# Designing a minibinder against a DNA repair protein from Pseudomonadota

Target sequence: MNNVIEINGEKAVIAFDPEIQMLRGEFVGLNGGADFYAESVHALIEEGSKSLTVYLEMCREKGIEPRRKFSGRFNVRLDPDDHAAAVIAAAAAGKSLNEWIVRAIREAAE

Starting binder sequence: EEDDLELLLLIIRILVIELFFDFRDDDDDDDDDDIRERIRRIQRDLAKIYKMIKKIYQSEEEAQ

Structure prediction before any mutation:
Amino acid sequence: MNNVIEINGEKAVIAFDPEIQMLRGEFVGLNGGADFYAESVHALIEEGSKSLTVYLEMCREKGIEPRRKFSGRFNVRLDPDDHAAAVIAAAAAGKSLNEWIVRAIREAAE
Amino acid sequence: EEDDLELLLLIIRILVIELFFDFRDDDDDDDDDDIRERIRRIQRDLAKIYKMIKKIYQSEEEAQ
């Protein structure tokens, strides 16, 4: 992915916000949030580092694990028509619904 | 004035991080996503305000 950078060992997704003409960074996989804004790439990296540092200190003080752990299990809410379509697509592909969804997620995330 | 801007950034940073902690939900449901989007909008507005304040300080320096 072209919009992902690493700051102090943590991956962040970067985007330009045209309404306020600033760059935004968002750390991925934190057990909270430490998003950051700046007007230039250089400043954005500095702000991200400062934001992450404060986040980690606050996690330590609160006894919160700083990174999310992903169990591989989650719940989704679907429109009933989309749910039915997924069941049909899985059956047509010779897969369980779970197998079909796992493949669909993998293909969308690549 | 530079110290004031740095303090403002620190306060905003702490506030936003506290909001994410206060409204964390480990279940990944729709309510959690909606709350996180509201926090992002607050931070975005605060970032815009900070940018405006910074411009005001720069304008005052240039007018001297």

Every structure and every effect on binding described here is a prediction from computation, not a measurement.

## Helix 2 and the target's strands

Q: What does R40K, in the binder's second helix, do to the starting design?

A: It is favored by the calculation, and this design becomes the baseline, the one to beat. Like arginine, lysine forms a salt bridge with target E26 while sitting near the like charge of target R24. Binder A47 picks up target M22, and binder R44 stops packing on target E19. These small shifts do not clearly explain the gain.

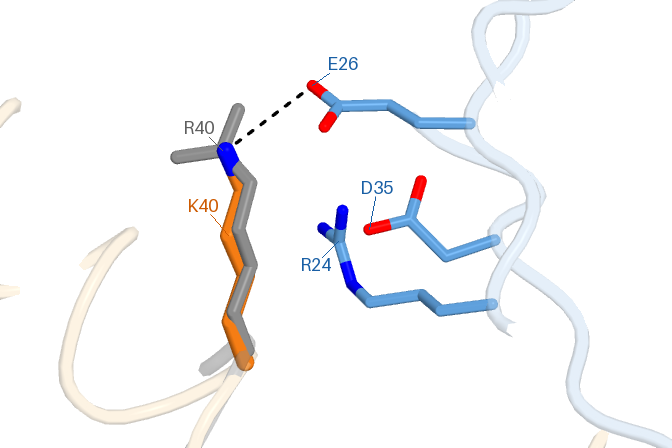
R40K beside target R24, E26 and D35, with the old side chain in gray, the new one in orange and target residues in blue. Dashes in these pictures mark polar contacts in a single prediction; only those that persist from model to model count as bonds in the text.

## Helix 1 against the target's loop and helix

Q: How does R24D, in the binder's first helix, compare?

A: The calculation disfavors it, so the baseline stays. The binder's arginine lies against target N31 and hydrogen bonds to it, whereas aspartate only grazes target N31 and G32. Binder F21 also loses target G32. Reaching this loop probably takes a long hydrogen-bond donor, and aspartate is a short acceptor.

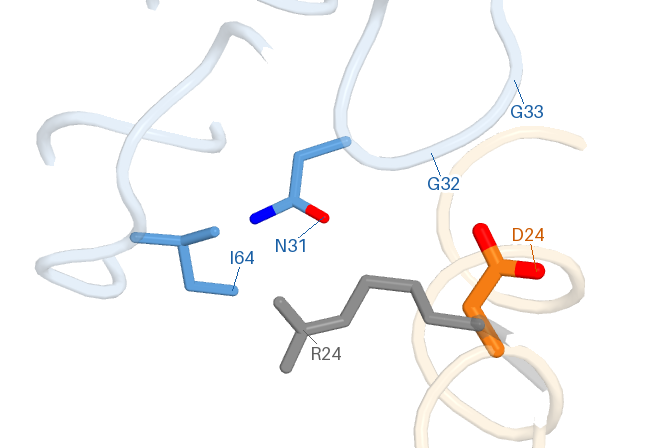
R24D with target N31, G32, G33 and I64.

Q: What happens with F20S, one turn earlier?

A: This replacement is disfavored and is not kept. Phenylalanine rests on target G33 and D35. Serine touches target G32 and G33 and hydrogen bonds to the G33 backbone, but gives up D35, and binder K54 loses its salt bridge with target E39. Glycines leave the backbone exposed, and a broad ring may cover it better than a small polar group can.

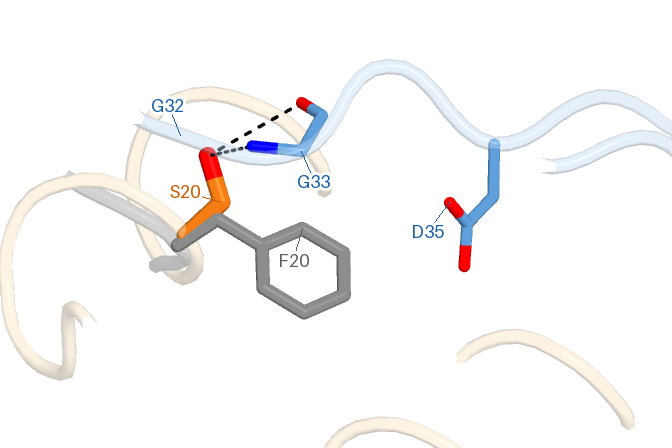
F20S with target G32, G33 and D35.

Q: How does helix 1 take L9E + E18I + F21W?

A: The calculation disfavors the combination, and the baseline is unchanged. Binder F21 nestles among target G32, Y55, M58, C59, K62 and I64; the bulkier tryptophan keeps only C59 and I64. Isoleucine at 18 still touches target M58 but cannot form glutamate's salt bridge with target K62. Binder E9, replacing a leucine that makes little contact, pairs with target K50 but approaches the like-charged E47. Poorer filling of the pocket is a plausible cause, though no replacement is isolated.

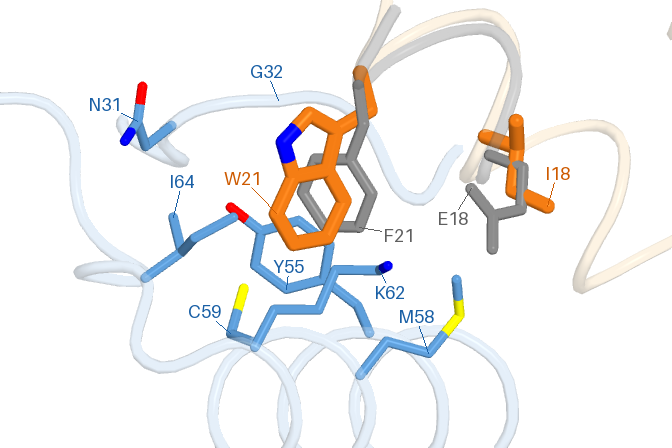
F21W and E18I with target Y55, M58, C59, K62 and I64.

Q: Does trimming a methyl group with I14V matter?

A: The calculation has no real preference, and the baseline keeps isoleucine. Both side chains pack on target M58, so the extra methyl appears to add little.

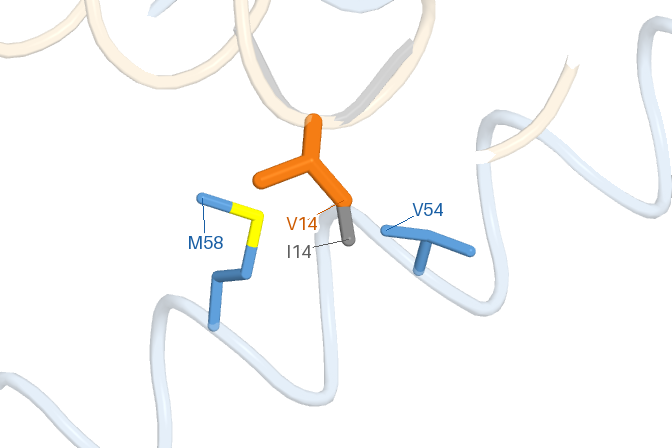
I14V with target V54 and M58.

## Both helices and the connecting loop

Q: What follows from F20M + Q43V + K51Y, spread over both helices?

A: The set is disfavored by the calculation and dropped. Methionine at 20 keeps target G33 but loses D35. Binder Q43 packs on target D35 and Y37 and hydrogen bonds to the D35 backbone; valine hardly reaches either. Tyrosine at 51 packs on target M22, A38 and E39, but gives up lysine's salt bridge with E39 and its hydrogen bonds to the backbone of target I20 and Q21. The lost polar contacts may together account for the result.

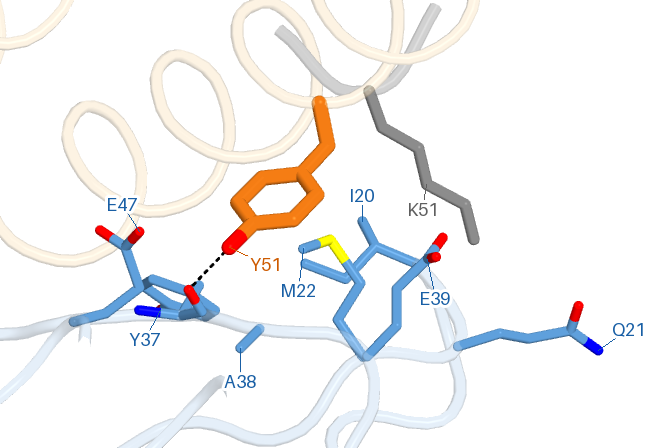
K51Y with target I20, Q21, M22, A38 and E39.

Q: Where does L10W + R13L + D28H leave the design?

A: It is strongly disfavored, and the baseline stands. Tryptophan at 10 adds packing on target K50 and V54, where leucine barely reaches V54. Binder R13 lies along target K50, S51 and V54 and forms a salt bridge with E47; leucine keeps only K50 and S51. Binder position 28, in the loop, goes from a faint touch of target N75 to no lasting contact. Losing the arginine is a likely contributor, but binder F20, F21 and R24 also shed contacts.

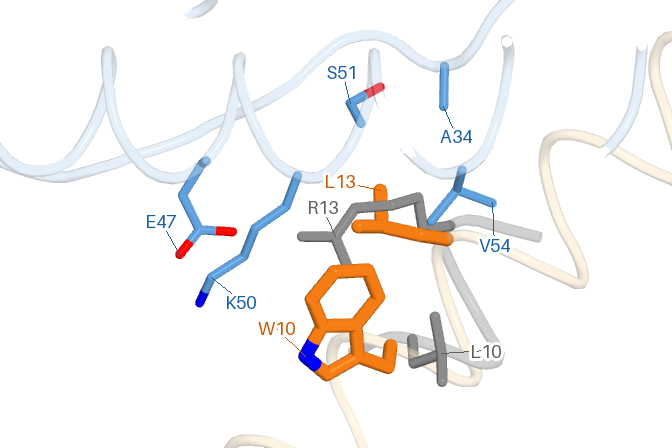
R13L and L10W with target E47, K50, S51 and V54.

Q: What about D30E alone, in the binder's loop?

A: The step is neither favored nor disfavored, so aspartate stays. Neither acid holds a steady contact with the target, which probably explains the indifference.

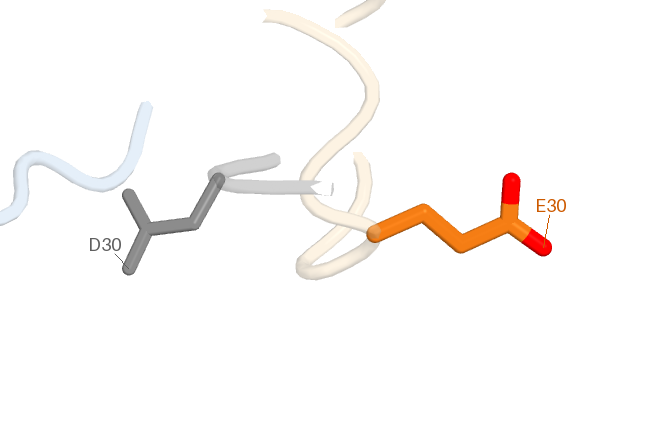
D30E, with the old binder laid onto the new pose and no target residue near enough to draw.

Q: How does F21T + D30Y + Q43Y fare?

A: The calculation strongly disfavors it, and nothing carries forward. Threonine at 21 retains only target M58 from the pocket that phenylalanine fills. Tyrosine at 30 makes new contacts, hydrogen bonding to target R68 and the N75 backbone and packing on F74. Tyrosine at 43 keeps glutamine's contacts with target D35 and Y37. The vacated pocket is the likeliest cause, and the new loop contacts do not make up the loss.

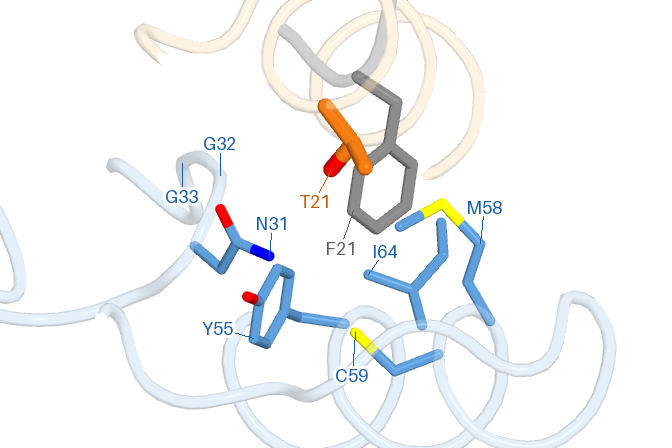
F21T with target G32, Y55, M58, C59 and I64.

## The faces over target Y37 and M58

Q: What does the calculation make of A47L in helix 2?

A: It favors the replacement, which joins R40K in the baseline. Alanine touches target M22 and Y37, while leucine packs on Y37. Elsewhere, binder R13 gains a hydrogen bond to target S51 and binder I17 reaches target A34, though binder K40 loses its salt bridge with target E26. The contacts give no clear explanation, but a larger hydrophobic side chain may bury more of the tyrosine ring.

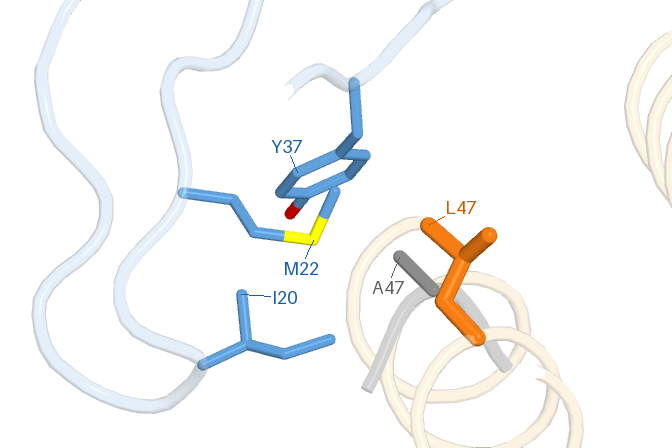
A47L with target I20, M22 and Y37.

Q: What comes of I14W + I17F + R36H?

A: This step is heavily disfavored and is discarded. Tryptophan at 14 packs on target M58, as isoleucine does. Phenylalanine at 17 keeps target Y55 and M58 but trades A34 and V54 for C59 and K62, which binder F21 also contacts, so crowding is possible. Histidine at 36 exchanges arginine's salt bridges with target E26 and D35 for a hydrogen bond to D35. Either the bulk or the lost charge could be responsible.

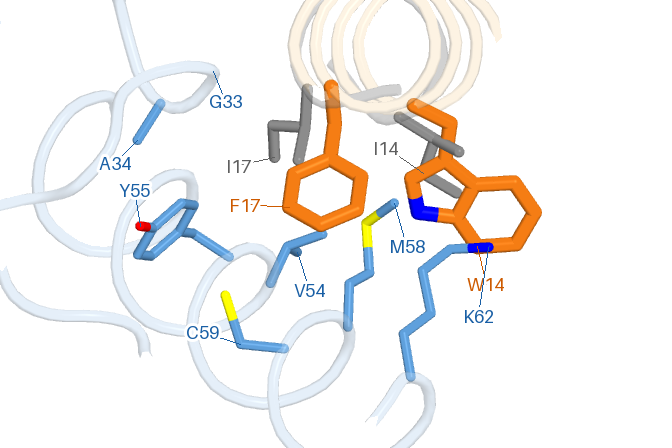
I17F and I14W with target A34, V54, Y55, M58, C59 and K62.

Q: And F20W + D30L + R44I?

A: The trio is favored by the calculation, and the baseline takes on all three. Tryptophan at 20 covers target G32 and G33 as phenylalanine does, and turns packing on D35 into a hydrogen bond, which its ring NH can donate. Binder position 30 still has no steady contact. Isoleucine at 44 packs on target E19, giving up arginine's salt bridges with D17 and E19 and its packing on I20. Meanwhile binder K40 pairs with target D17, and binder D32 with target R68. The tryptophan is an appealing explanation, but the credit belongs to the set.

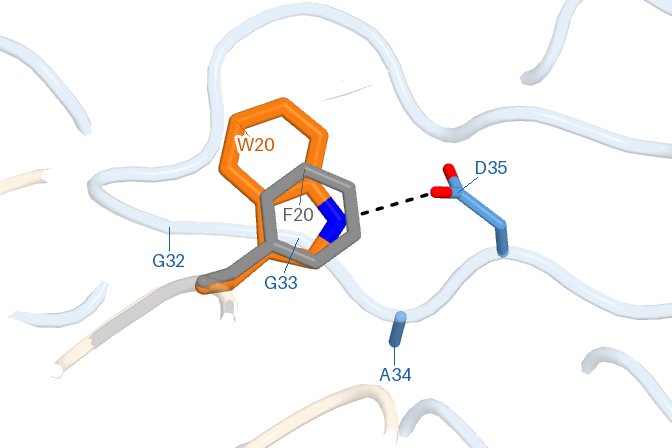
F20W with target G32, G33, A34 and D35.

## The end of helix 1 and the middle of helix 2

Q: How does F21M + R24Q + Q43E compare with this baseline?

A: The calculation disfavors it by a wide margin, so it is set aside. Methionine at 21 touches the same pocket residues as phenylalanine, so its contacts do not explain the drop. Glutamine at 24 loses arginine's hold on target N31 and G32. Glutamate at 43 keeps target Y37 but loses the hydrogen bonds to target R24 and the D35 backbone, and brings a negative charge near D35. Binder W20 also loses its bond to D35. Repulsion and lost hydrogen bonds plausibly add up.

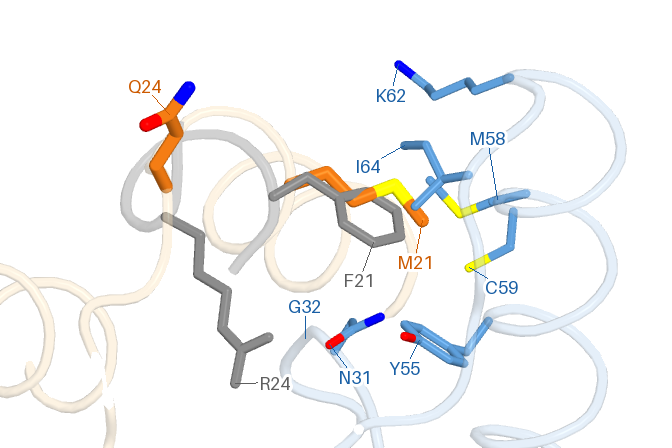
F21M and R24Q with target N31, G32, Y55, M58, C59, K62 and I64.

Q: What is the effect of V16S + E18G + W20H?

A: These replacements are disfavored together, leaving the baseline in place. Binder position 16 loses only a glancing touch of target D35. Glycine at 18 gives up the salt bridge with target K62 and most of the contact with M58, and it also tends to destabilize helices. Histidine at 20 still covers target G32 and G33 and hydrogen bonds to D35. The glycine is therefore a reasonable suspect, though the smaller ring may matter too.

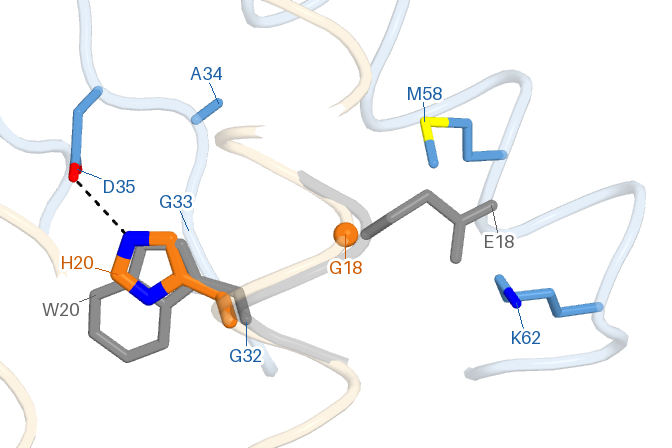
W20H and E18G with target G32, G33, D35, M58 and K62.

Q: What if K48G removes a side chain from helix 2?

A: The calculation rates it about level with the baseline, which keeps lysine. The salt bridge with target E19 disappears, and glycine merely brushes target I20. That charge pair seems to contribute little, as is common for exposed salt bridges.

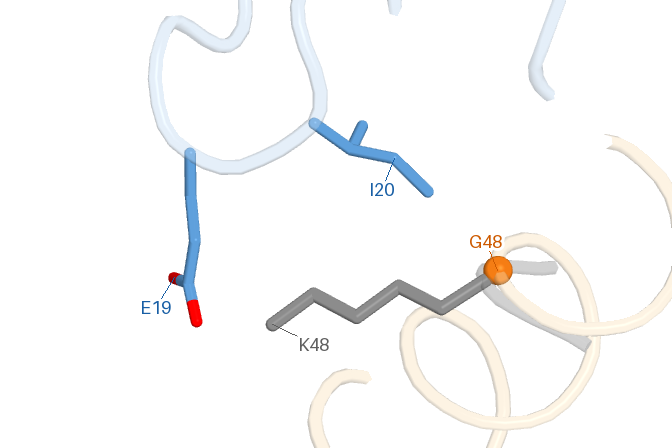
K48G with target E19 and I20.

Q: How is F21Y + R24Q + Q43W received?

A: It is disfavored by the calculation and not adopted. Tyrosine at 21 keeps target M58, K62 and I64 but loses Y55 and C59, perhaps because its hydroxyl suits the hydrophobic pocket poorly. Glutamine at 24 only skims target N31 and G32. Tryptophan at 43 packs on target D35 and Y37 without glutamine's hydrogen bonds, and binder W20 again loses its bond to D35. Any of these changes could contribute.

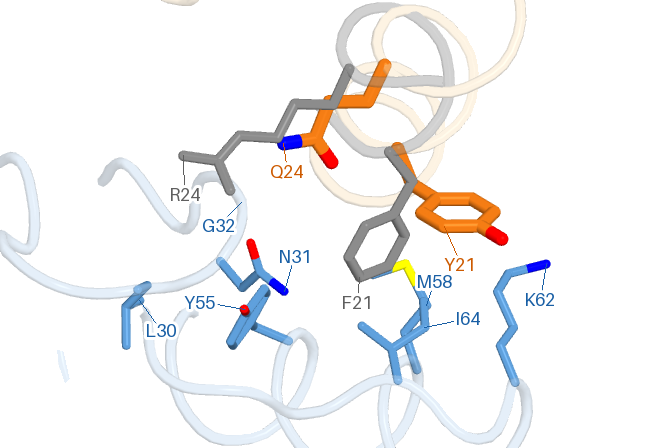
F21Y and R24Q with target N31, G32, Y55, M58, K62 and I64.

## The whole interface

The best design carries F20W + D30L + R40K + R44I + A47L. The calculation strongly favors it over the start and models its interface with confidence.

Final binder sequence: EEDDLELLLLIIRILVIELWFDFRDDDDDLDDDDIRERIKRIQIDLLKIYKMIKKIYQSEEEAQ

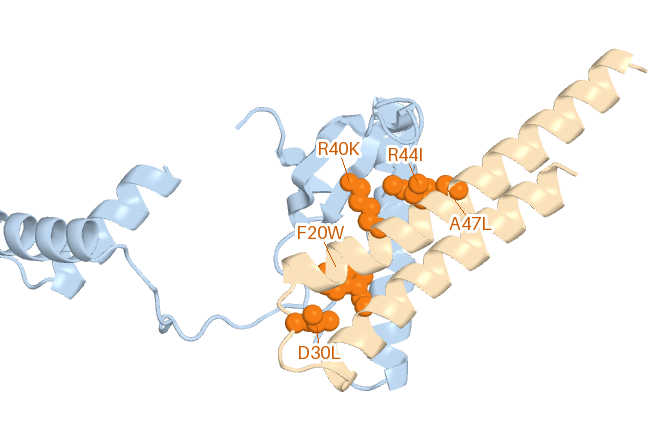
The final complex, with the target in pale blue, the binder in pale orange and the side chains that differ from the start as orange spheres.

On helix 1, the predictions favor hydrophobic packing flanked by long charged side chains. Binder F21 fills the pocket of target Y55, M58, C59, K62 and I64, with binder I17 alongside. Binder R13 pairs with target E47, and binder E18 with target K62. Every design that changes one of these four is disfavored, although always with other replacements present. Over the target's loop from N31 to D35, the preference is for a large aromatic ring at binder position 20 and arginine at 24; serine and aspartate, respectively, are each disfavored alone.

On helix 2, the predictions favor leucine at 47 against target Y37, and lysine over arginine at 40. The best design also keeps binder R36 against target E26 and D35, and binder Q43 for its hydrogen bonds, while accepting isoleucine at 44. Binder positions 14, 30 and 48 tolerate the single replacements tried. Above all, the predictions argue against emptying or crowding the pocket around target M58, shortening the side chains that reach the target's loop, and placing negative charge beside target D35.